# Editing an antibody against ArsC2, one step at a time

The target was the bacterial arsenate-mycothiol transferase ArsC2.

Target sequence: MTKILILCTGNTCRSQMAEGFLKSFDSELEVYSAGVKPESMVNPNAIKVMNELGIDISGGKPQDVNEFIKDSFDYVITVCDNAKETCPVFLGDVKEQLHIGFEDPADAAGTDEEILSVFRKIRDEIKVEFTRFYRGKIKNQDG

Starting antibody Fv, numbered sequentially along each chain: VH: QVQLVQSGAEVKKPGASVKVSCKAFGYTFTDYFIHWVRQAPGQGLEWVGWIFPYNGRTNYAQKFQGRVTMTRDTSISTAYMELSRLRSDDTAVYYCARTTIALGAFGIWGQGTMVTVSS VL: DIQMTQSPSSVSASVGDRVTIACRASESFRYGLNWYQQRPGKAPQLLIYAAKELESGVPSRFSGSGSGTDFTLTINSLQPEDFATYYCQQLDDKLATFGGGTKLEIK

Structure prediction before any mutation:
Amino acid sequence: MTKILILCTGNTCRSQMAEGFLKSFDSELEVYSAGVKPESMVNPNAIKVMNELGIDISGGKPQDVNEFIKDSFDYVITVCDNAKETCPVFLGDVKEQLHIGFEDPADAAGTDEEILSVFRKIRDEIKVEFTRFYRGKIKNQDG
Amino acid sequence: QVQLVQSGAEVKKPGASVKVSCKAFGYTFTDYFIHWVRQAPGQGLEWVGWIFPYNGRTNYAQKFQGRVTMTRDTSISTAYMELSRLRSDDTAVYYCARTTIALGAFGIWGQGTMVTVSS
Amino acid sequence: DIQMTQSPSSVSASVGDRVTIACRASESFRYGLNWYQQRPGKAPQLLIYAAKELESGVPSRFSGSGSGTDFTLTINSLQPEDFATYYCQQLDDKLATFGGGTKLEIK
């Protein structure tokens, strides 16, 4: 069973959505997400836009990356935007460490619909990139 | 209080070995990496390597491969660095430091152990 | 291994001055850079982690910036206790590297 950890700073938006997508792609994947400064809850707008695609992430809980340092992973994927923020490094046991960065939708401002539009844009980018990862790294290894 | 306490100063002859200890207090020893960093007199900081006390995994700077061994004893929350085949240019203060896993920053440092290698 | 080059190697300044210290990596790395202060005869102390985040208890006159290969530490309004040696450090792919240090001296 392939074990995957997705890392961000707060673990409320991007990493939660990416975890949701990977779990929806393949129920045999063991997928977790975490942050270096986890916040208290998954962002409600992230939950809403993922529900639009039929993916329920409302049960997610932001987690501290230090809770995973004793585990072994096949992939650790950082999803923060290196141009605007600092990604965590994972020193634990991992076969392949990857970076797939996205803008933080939590910074969006405006009306509720303008904010949701930003969340949908980032959600869709995450879907594209994680579909590419899944097909390129995971399905190619199922051989 | 979170702290790292190191063993006392050592004087060694060329060709000998030295083993420096680093005892952890105030936190769960197995949850954090321990790094070793040395500083020759009047010089900068030089990274030696790390150990993860949970499972004993190590990683050493290339310069020290084959001469350094890092171990730990989890029953007494103590990390060790042993440097063999000592030369005069190994004279330095040797620090242990604890880092957070995700950030790679050395937030807690031991007081340092002076190792002097002289004939 | 990633090489870290600090500049300047030393700088003379007066209390109240603004000082900027640079650190350059030989290649890009994904994670932020850390900064340390070392006073004579003491162990280093963490000032900045993740390029720009102040460690607990560090005065706000210290700030960090940069990404990719180029990073800076800035000290606004130098105080007497700030005269020390400063080191940058990175950790990537399980290897750590320090810069050569910058000695900040009173003018």

All structures and binding effects described here were computed, and none was measured.

## Step 1: VH T100E

VH Thr100, in CDR-H3, had no steady contact with the target. In silico, glutamate here improved affinity over the starting design, and the variant became the current lead. Glu100 made no lasting contact either, but neighboring VH Ile101 now rested against target Asn66, so the swap may have worked indirectly by adjusting the loop.

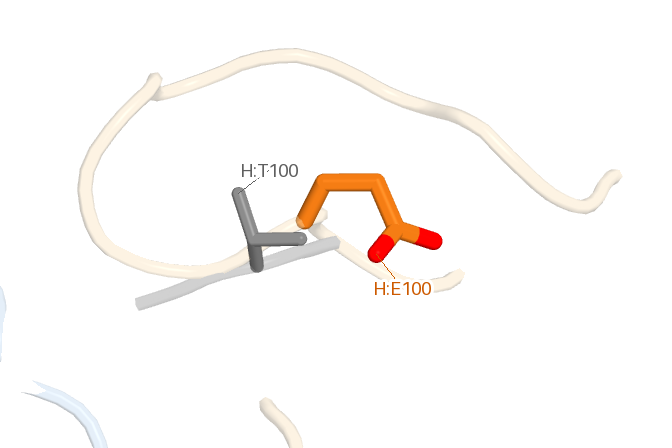
VH T100E, with the old side chain gray and the new one orange; target residues, blue in close-ups, are too distant to appear here. Each close-up shows one of several predicted models, with close polar atoms joined by dashes; the text follows the consensus of the predictions, so the two can differ.

## Step 2: VH Y54F

VH Tyr54, in CDR-H2, lay against target Lys70. Removing its hydroxyl was predicted to leave affinity about the same, and the lead stood. Phe54 kept the contact, suggesting that the ring was enough. Elsewhere, VL Glu53 lost its salt bridge to target Lys37.

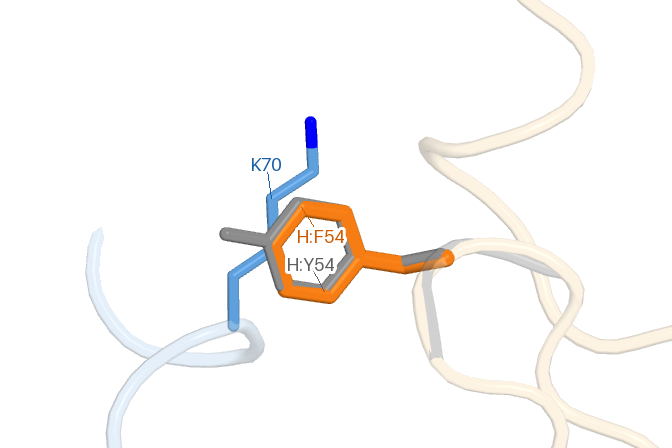
VH Y54F beside target Lys70.

## Step 3: VH D31A / VL A50S / VL K94N

VH Asp31 in CDR-H1 formed a salt bridge with target Lys70. VL Ala50 in CDR-L2 made a backbone hydrogen bond to target Thr86, while VL Lys94 in CDR-L3 touched target Leu91 and bonded to the Gly92 backbone.

The model indicated severely impaired binding, with no reliable pose. Losing the salt bridge may have contributed, but the swaps were not tested separately.

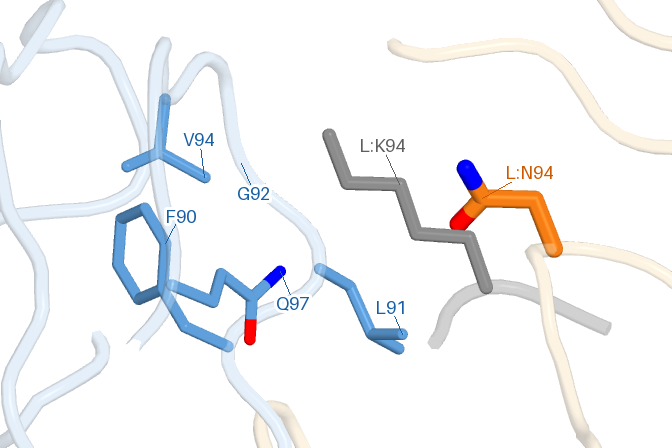
VL K94N near target Leu91, Gly92 and Gln97.

## Step 4: VH F52Y

VH Phe52, in CDR-H2, sat against target Ile69 and Lys70. The predicted change in binding was a large decrease. The variant could not be placed with confidence, but perhaps this snug, largely nonpolar contact had no room or partner for a hydroxyl.

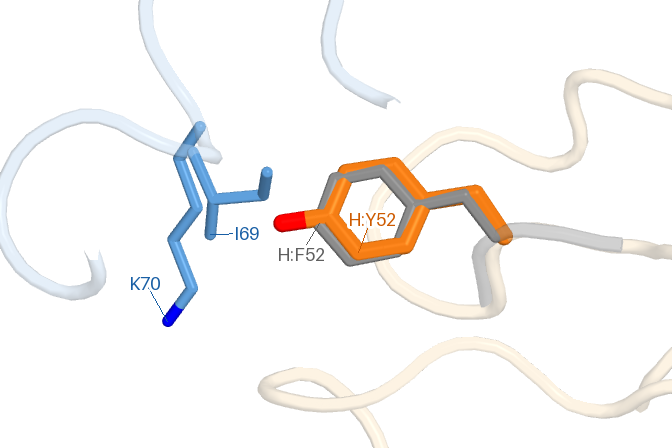
VH F52Y with target Ile69 and Lys70.

## Step 5: VH G104T / VL R30K / VL Y49L

VH Gly104 in CDR-H3 grazed target Val89, and the framework residue VL Tyr49 hydrogen-bonded to target Lys37. VL Arg30 in CDR-L1 lay against target Asn82, Cys87 and His99, sharing a backbone hydrogen bond with Cys87.

Computed affinity fell far below the current lead's. With no dependable structure and three simultaneous swaps, the cause remained open.

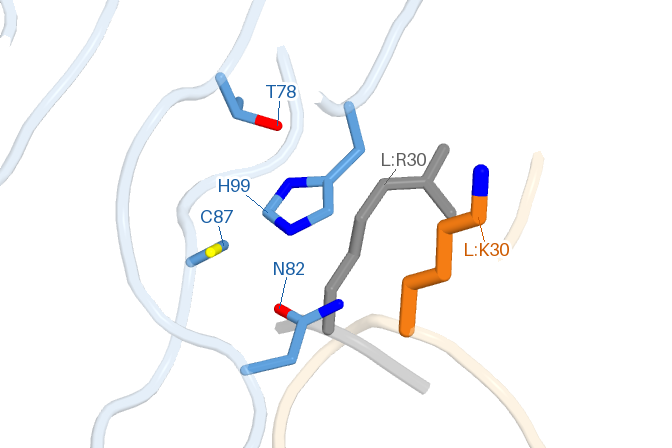
VL R30K among target Thr78, Asn82, Cys87 and His99.

## Step 6: VH Y54Q / VL A50H / VL K94Y

VH Tyr54 contacted target Lys70, VL Ala50 met target Thr86, and VL Lys94 reached target Leu91 and Gly92. Together, the swaps were expected to lower affinity sharply, and no credible pose emerged. Removing one ring or crowding in two others could each have been responsible.

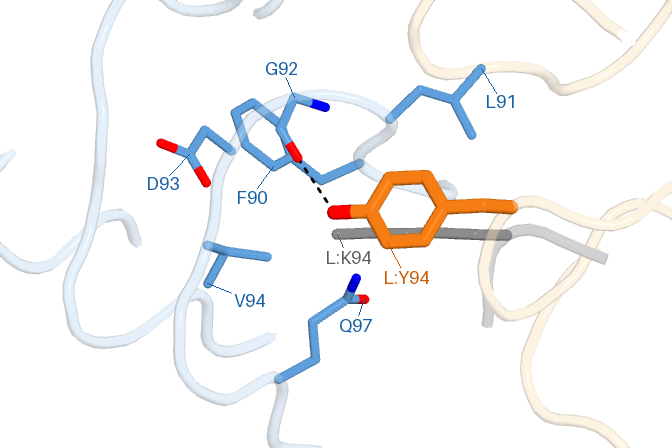
VL K94Y alongside target Phe90 through Val94 and Gln97.

## Step 7: VH F33R

VH Phe33, in CDR-H1, spanned target Ile69 and Leu91. Modelling pointed to greatly impaired binding with arginine. The complex was too uncertain to read, but a charged group probably suited those two hydrophobic side chains poorly.

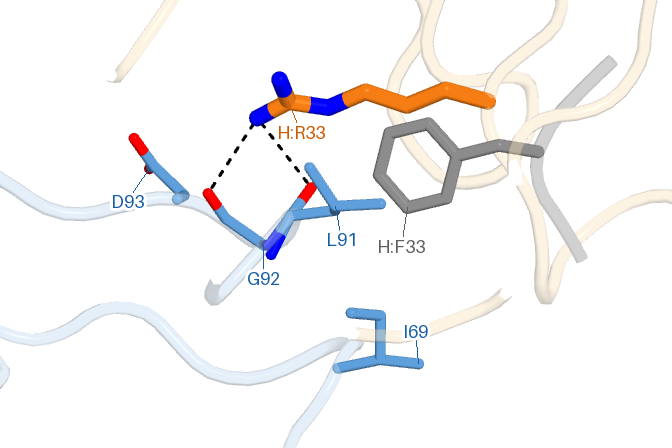
VH F33R facing target Ile69, Leu91, Gly92 and Asp93.

## Step 8: VL R30K / VL Y31R / VL A51V

VL Arg30 touched target Asn82, Cys87 and His99, and its neighbor Tyr31 covered target Cys87, Pro88 and Val89. VL Ala51, in CDR-L2, only brushed target Thr86. The computed effect on binding was a decrease.

Lys30 let go of target Cys87, including the backbone bond. Arg31 kept target Val89 and bonded to the Pro88 backbone, while Val51 stayed peripheral. VL Leu91 also lost target Val89. Looser packing along this target loop was a plausible cause, though no single swap could be blamed.

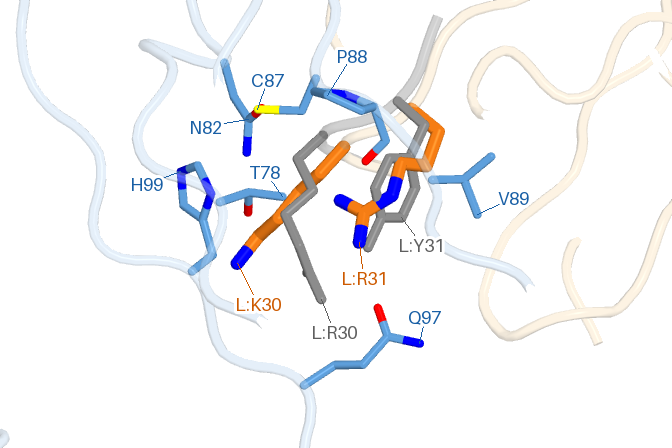
VL Y31R and R30K near target Asn82, Cys87, Pro88, Val89 and His99.

## Step 9: VH G104Q

VH Gly104 made only glancing contact with target Val89. In silico, glutamine here cut affinity steeply relative to the current lead. No trustworthy pose resulted, but CDR-H3 may have needed glycine's small size or backbone freedom, which would also fit the threonine variant in step 5.

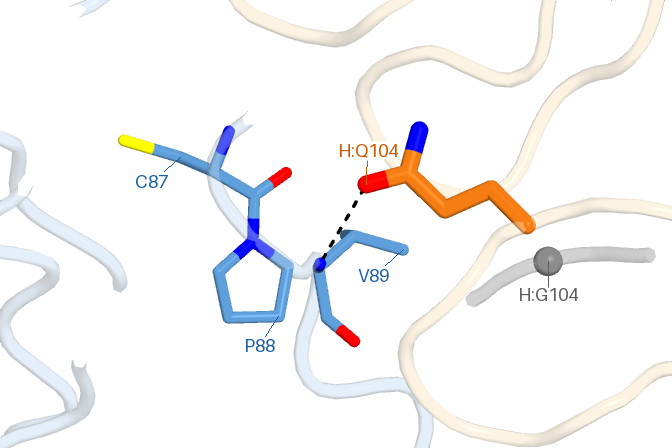
VH G104Q next to target Cys87, Pro88 and Val89.

## Step 10: VH L103P

VH Leu103, in CDR-H3, leaned on target Val36. Proline was expected to lower affinity. Pro103 left Val36 and scarcely reached target Val89. VH Ala102 also lost target Val65, and VL Arg30 lost its backbone bond to target Cys87. Proline's constrained backbone may have distorted the loop, on top of removing a hydrophobic contact.

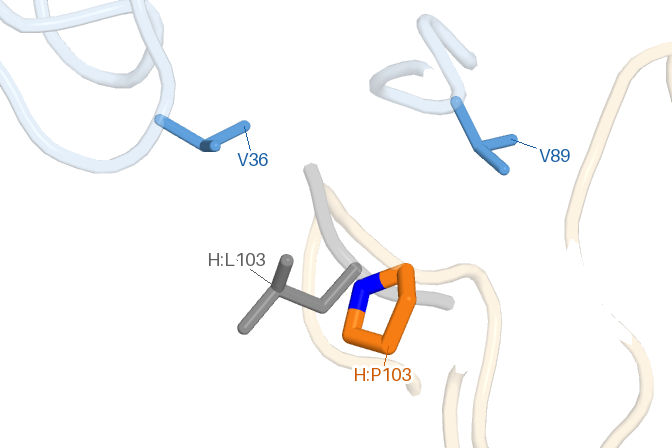
VH L103P with target Val36 and Val89.

## Step 11: VL R30H

VL Arg30 nestled against target Asn82, Cys87 and His99. The model showed essentially unaltered binding with histidine, so the lead kept arginine. His30 stayed on target His99 and hydrogen-bonded to Asn82. That bond perhaps offset the loss of its Cys87 contacts and of VL Leu91's contact with target Val89.

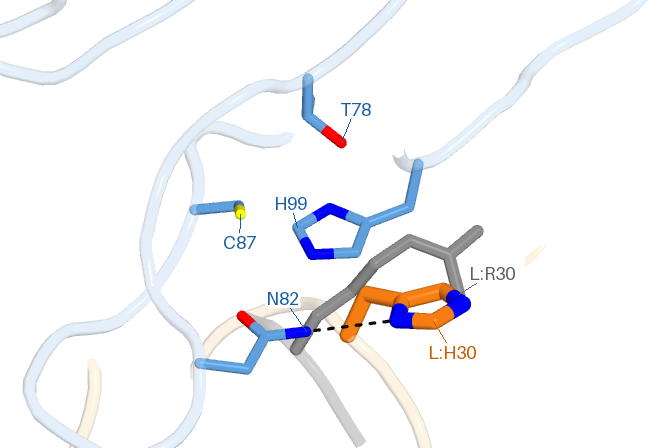
VL R30H amid target Thr78, Asn82, Cys87 and His99.

## Step 12: VH I101H

VH Ile101, in CDR-H3, touched target Asn66 and Ile69. The predicted change in binding was an increase, making this the current lead. His101 touched the same pair, so the contacts did not explain the gain. A polar ring might better suit a spot shared by an amide and a hydrocarbon side chain.

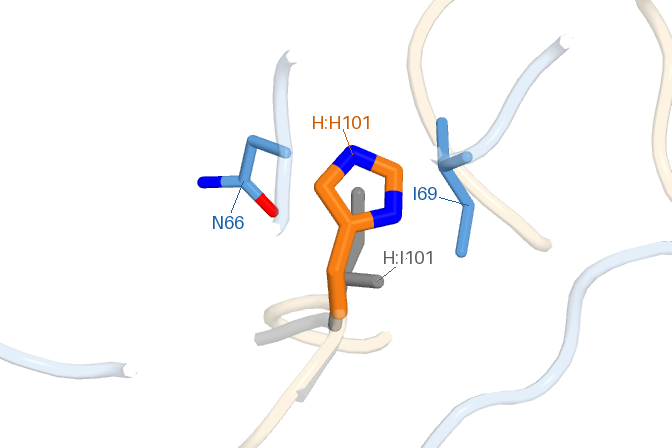
VH I101H against target Asn66 and Ile69.

## Step 13: VH Y54R

VH Tyr54 still rested on target Lys70. With arginine, computed affinity dropped far below the current lead's, and the pose became uncertain. Since phenylalanine had been tolerated, likely explanations were the missing aromatic ring and a positive charge placed beside a lysine.

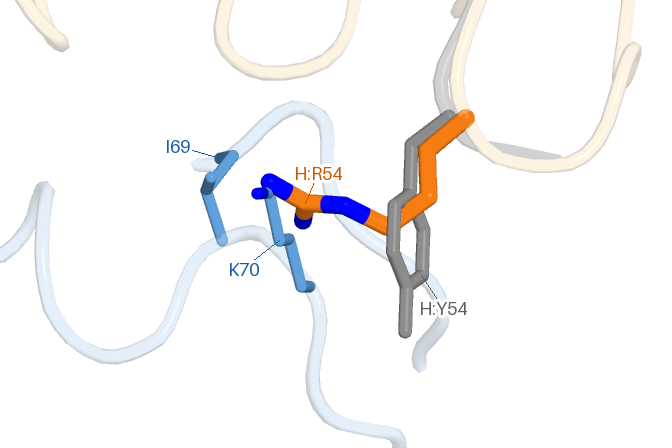
VH Y54R laid onto the earlier design's pose, with target Ile69 and Lys70.

## Step 14: VL D93K

VL Asp93, in CDR-L3, had no consistent target partner. Reversing its charge was expected to raise affinity, and the variant became the current lead. Lys93 found no steady partner either, and VL Tyr31 lost a hydrogen bond to target Gln97, leaving the improvement unexplained by contacts.

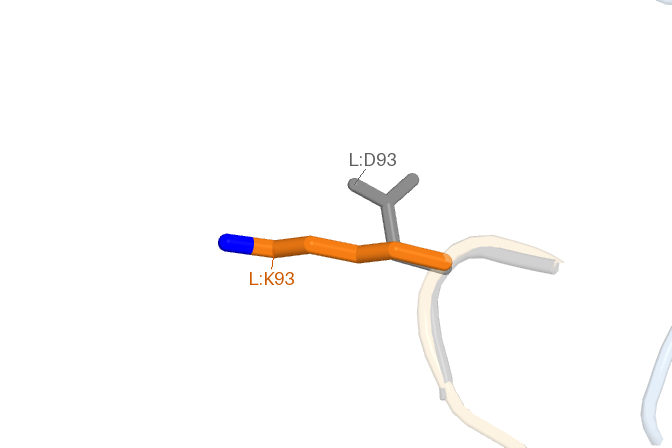
VL D93K, with no target residue near enough to draw.

## Step 15: VL Y31H / VL L91M / VL K93D

VL Tyr31 covered target Cys87, Pro88 and Val89, and VL Leu91 in CDR-L3 met the target's own Leu91. The third swap returned the unpartnered VL Lys93 to aspartate. Modelling indicated improved binding, and all three swaps entered the current lead.

His31 kept only target Val89, while Met91 reached both target Val89 and Leu91. The restored Asp93 now bonded to the target's Phe90 backbone and touched Gln97. VH Trp50 gained target Leu91, and VH His101 hydrogen-bonded to target Asn66 and pressed against Ile69. Meanwhile, VL Glu53 lost its salt bridge to target Lys37, and VL Lys94 released target Leu91 and Gly92.

The combination seemed to settle the antibody more closely around the target's hydrophobic loop, but no one swap could take the credit.

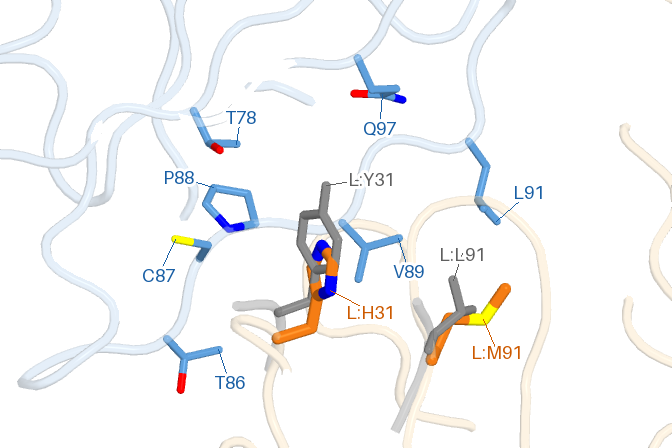
VL Y31H and L91M around target Cys87, Pro88, Val89 and Leu91.

## Step 16: VL R30K

VL Arg30 now hydrogen-bonded to target Thr78, besides contacting Asn82, Cys87 and His99. The computed effect of lysine was a decrease in binding.

Lys30 kept everything except the Thr78 bond. VH His101 lost its bond to target Asn66, although VL His31 gained one to the target's Cys87 backbone. Given that an earlier lead tolerated histidine, a flat, hydrogen-bonding group may have mattered more here than positive charge.

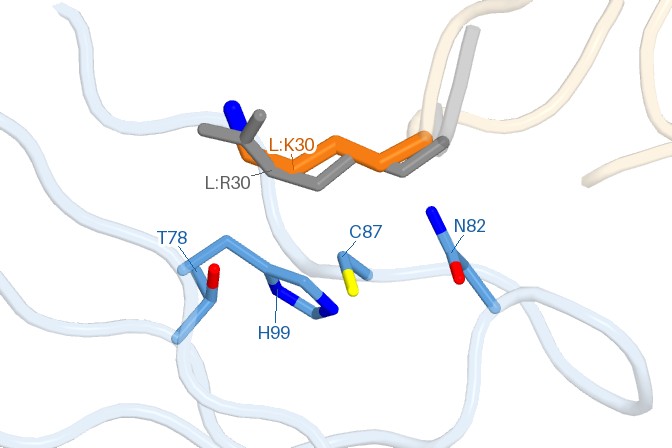
VL R30K with target Thr78, Asn82, Cys87 and His99.

## Step 17: VH R57Y

VH Arg57, in CDR-H2, bonded to the backbone of target Leu91 and lay against target Asp93. In silico, the tyrosine variant's affinity declined sharply, so the lead stood.

Tyr57 lost that bond and hardly reached target Asp93. VH Trp50 left target Leu91, and VL Arg30 and Asp93 lost their bonds to target Thr78 and Phe90. New contacts with target Val65, Thr86 and Pro88 did not compensate. Arginine's reach and charge probably suited a backbone carbonyl near an acidic side chain.

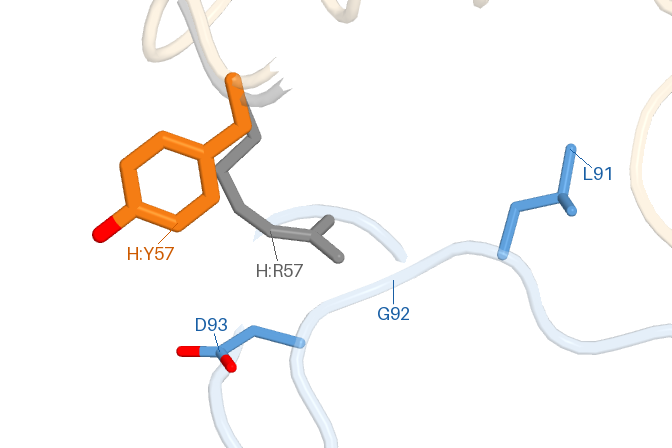
VH R57Y beside target Leu91, Gly92 and Asp93.

## The final design and what ArsC2 favored

The best design came from step 15. It carried VH T100E / VH I101H / VL Y31H / VL L91M and was predicted to bind far better than the start, with a confidently modelled interface.

Final sequence: VH: QVQLVQSGAEVKKPGASVKVSCKAFGYTFTDYFIHWVRQAPGQGLEWVGWIFPYNGRTNYAQKFQGRVTMTRDTSISTAYMELSRLRSDDTAVYYCARTEHALGAFGIWGQGTMVTVSS VL: DIQMTQSPSSVSASVGDRVTIACRASESFRHGLNWYQQRPGKAPQLLIYAAKELESGVPSRFSGSGSGTDFTLTINSLQPEDFATYYCQQMDDKLATFGGGTKLEIK

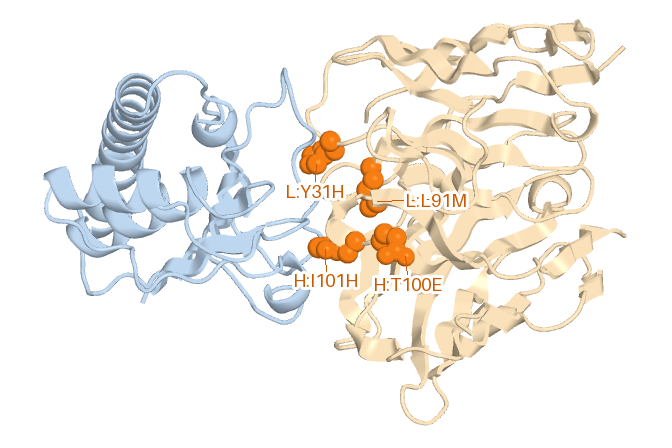
The final complex, with the target pale blue, the antibody pale orange and the side chains that differ from the start as orange spheres.

The predictions favored hydrophobic cover for target Ile69, Val89 and Leu91, supplied by VH Phe33, Trp50 and Phe52 and VL Met91, with VH Leu103 on target Val36. At target Lys70 they favored an aromatic ring at VH 54, alongside the salt bridge from VH Asp31.

Polar contacts surrounded that patch: VH His101 at target Asn66, VH Arg57 at the target's Leu91 backbone, and VL Arg30 near target Asn82 and His99, where histidine was also tolerated. VH Ala102 and VL Asp93 held the target backbone at Val89 and Phe90. Glutamate at VH 100 was favored without a steady contact of its own.

The predictions argued against arginine at VH 33 or 54, tyrosine at VH 52 or 57, proline at VH 103, bulk at VH 104 and lysine at VL 30.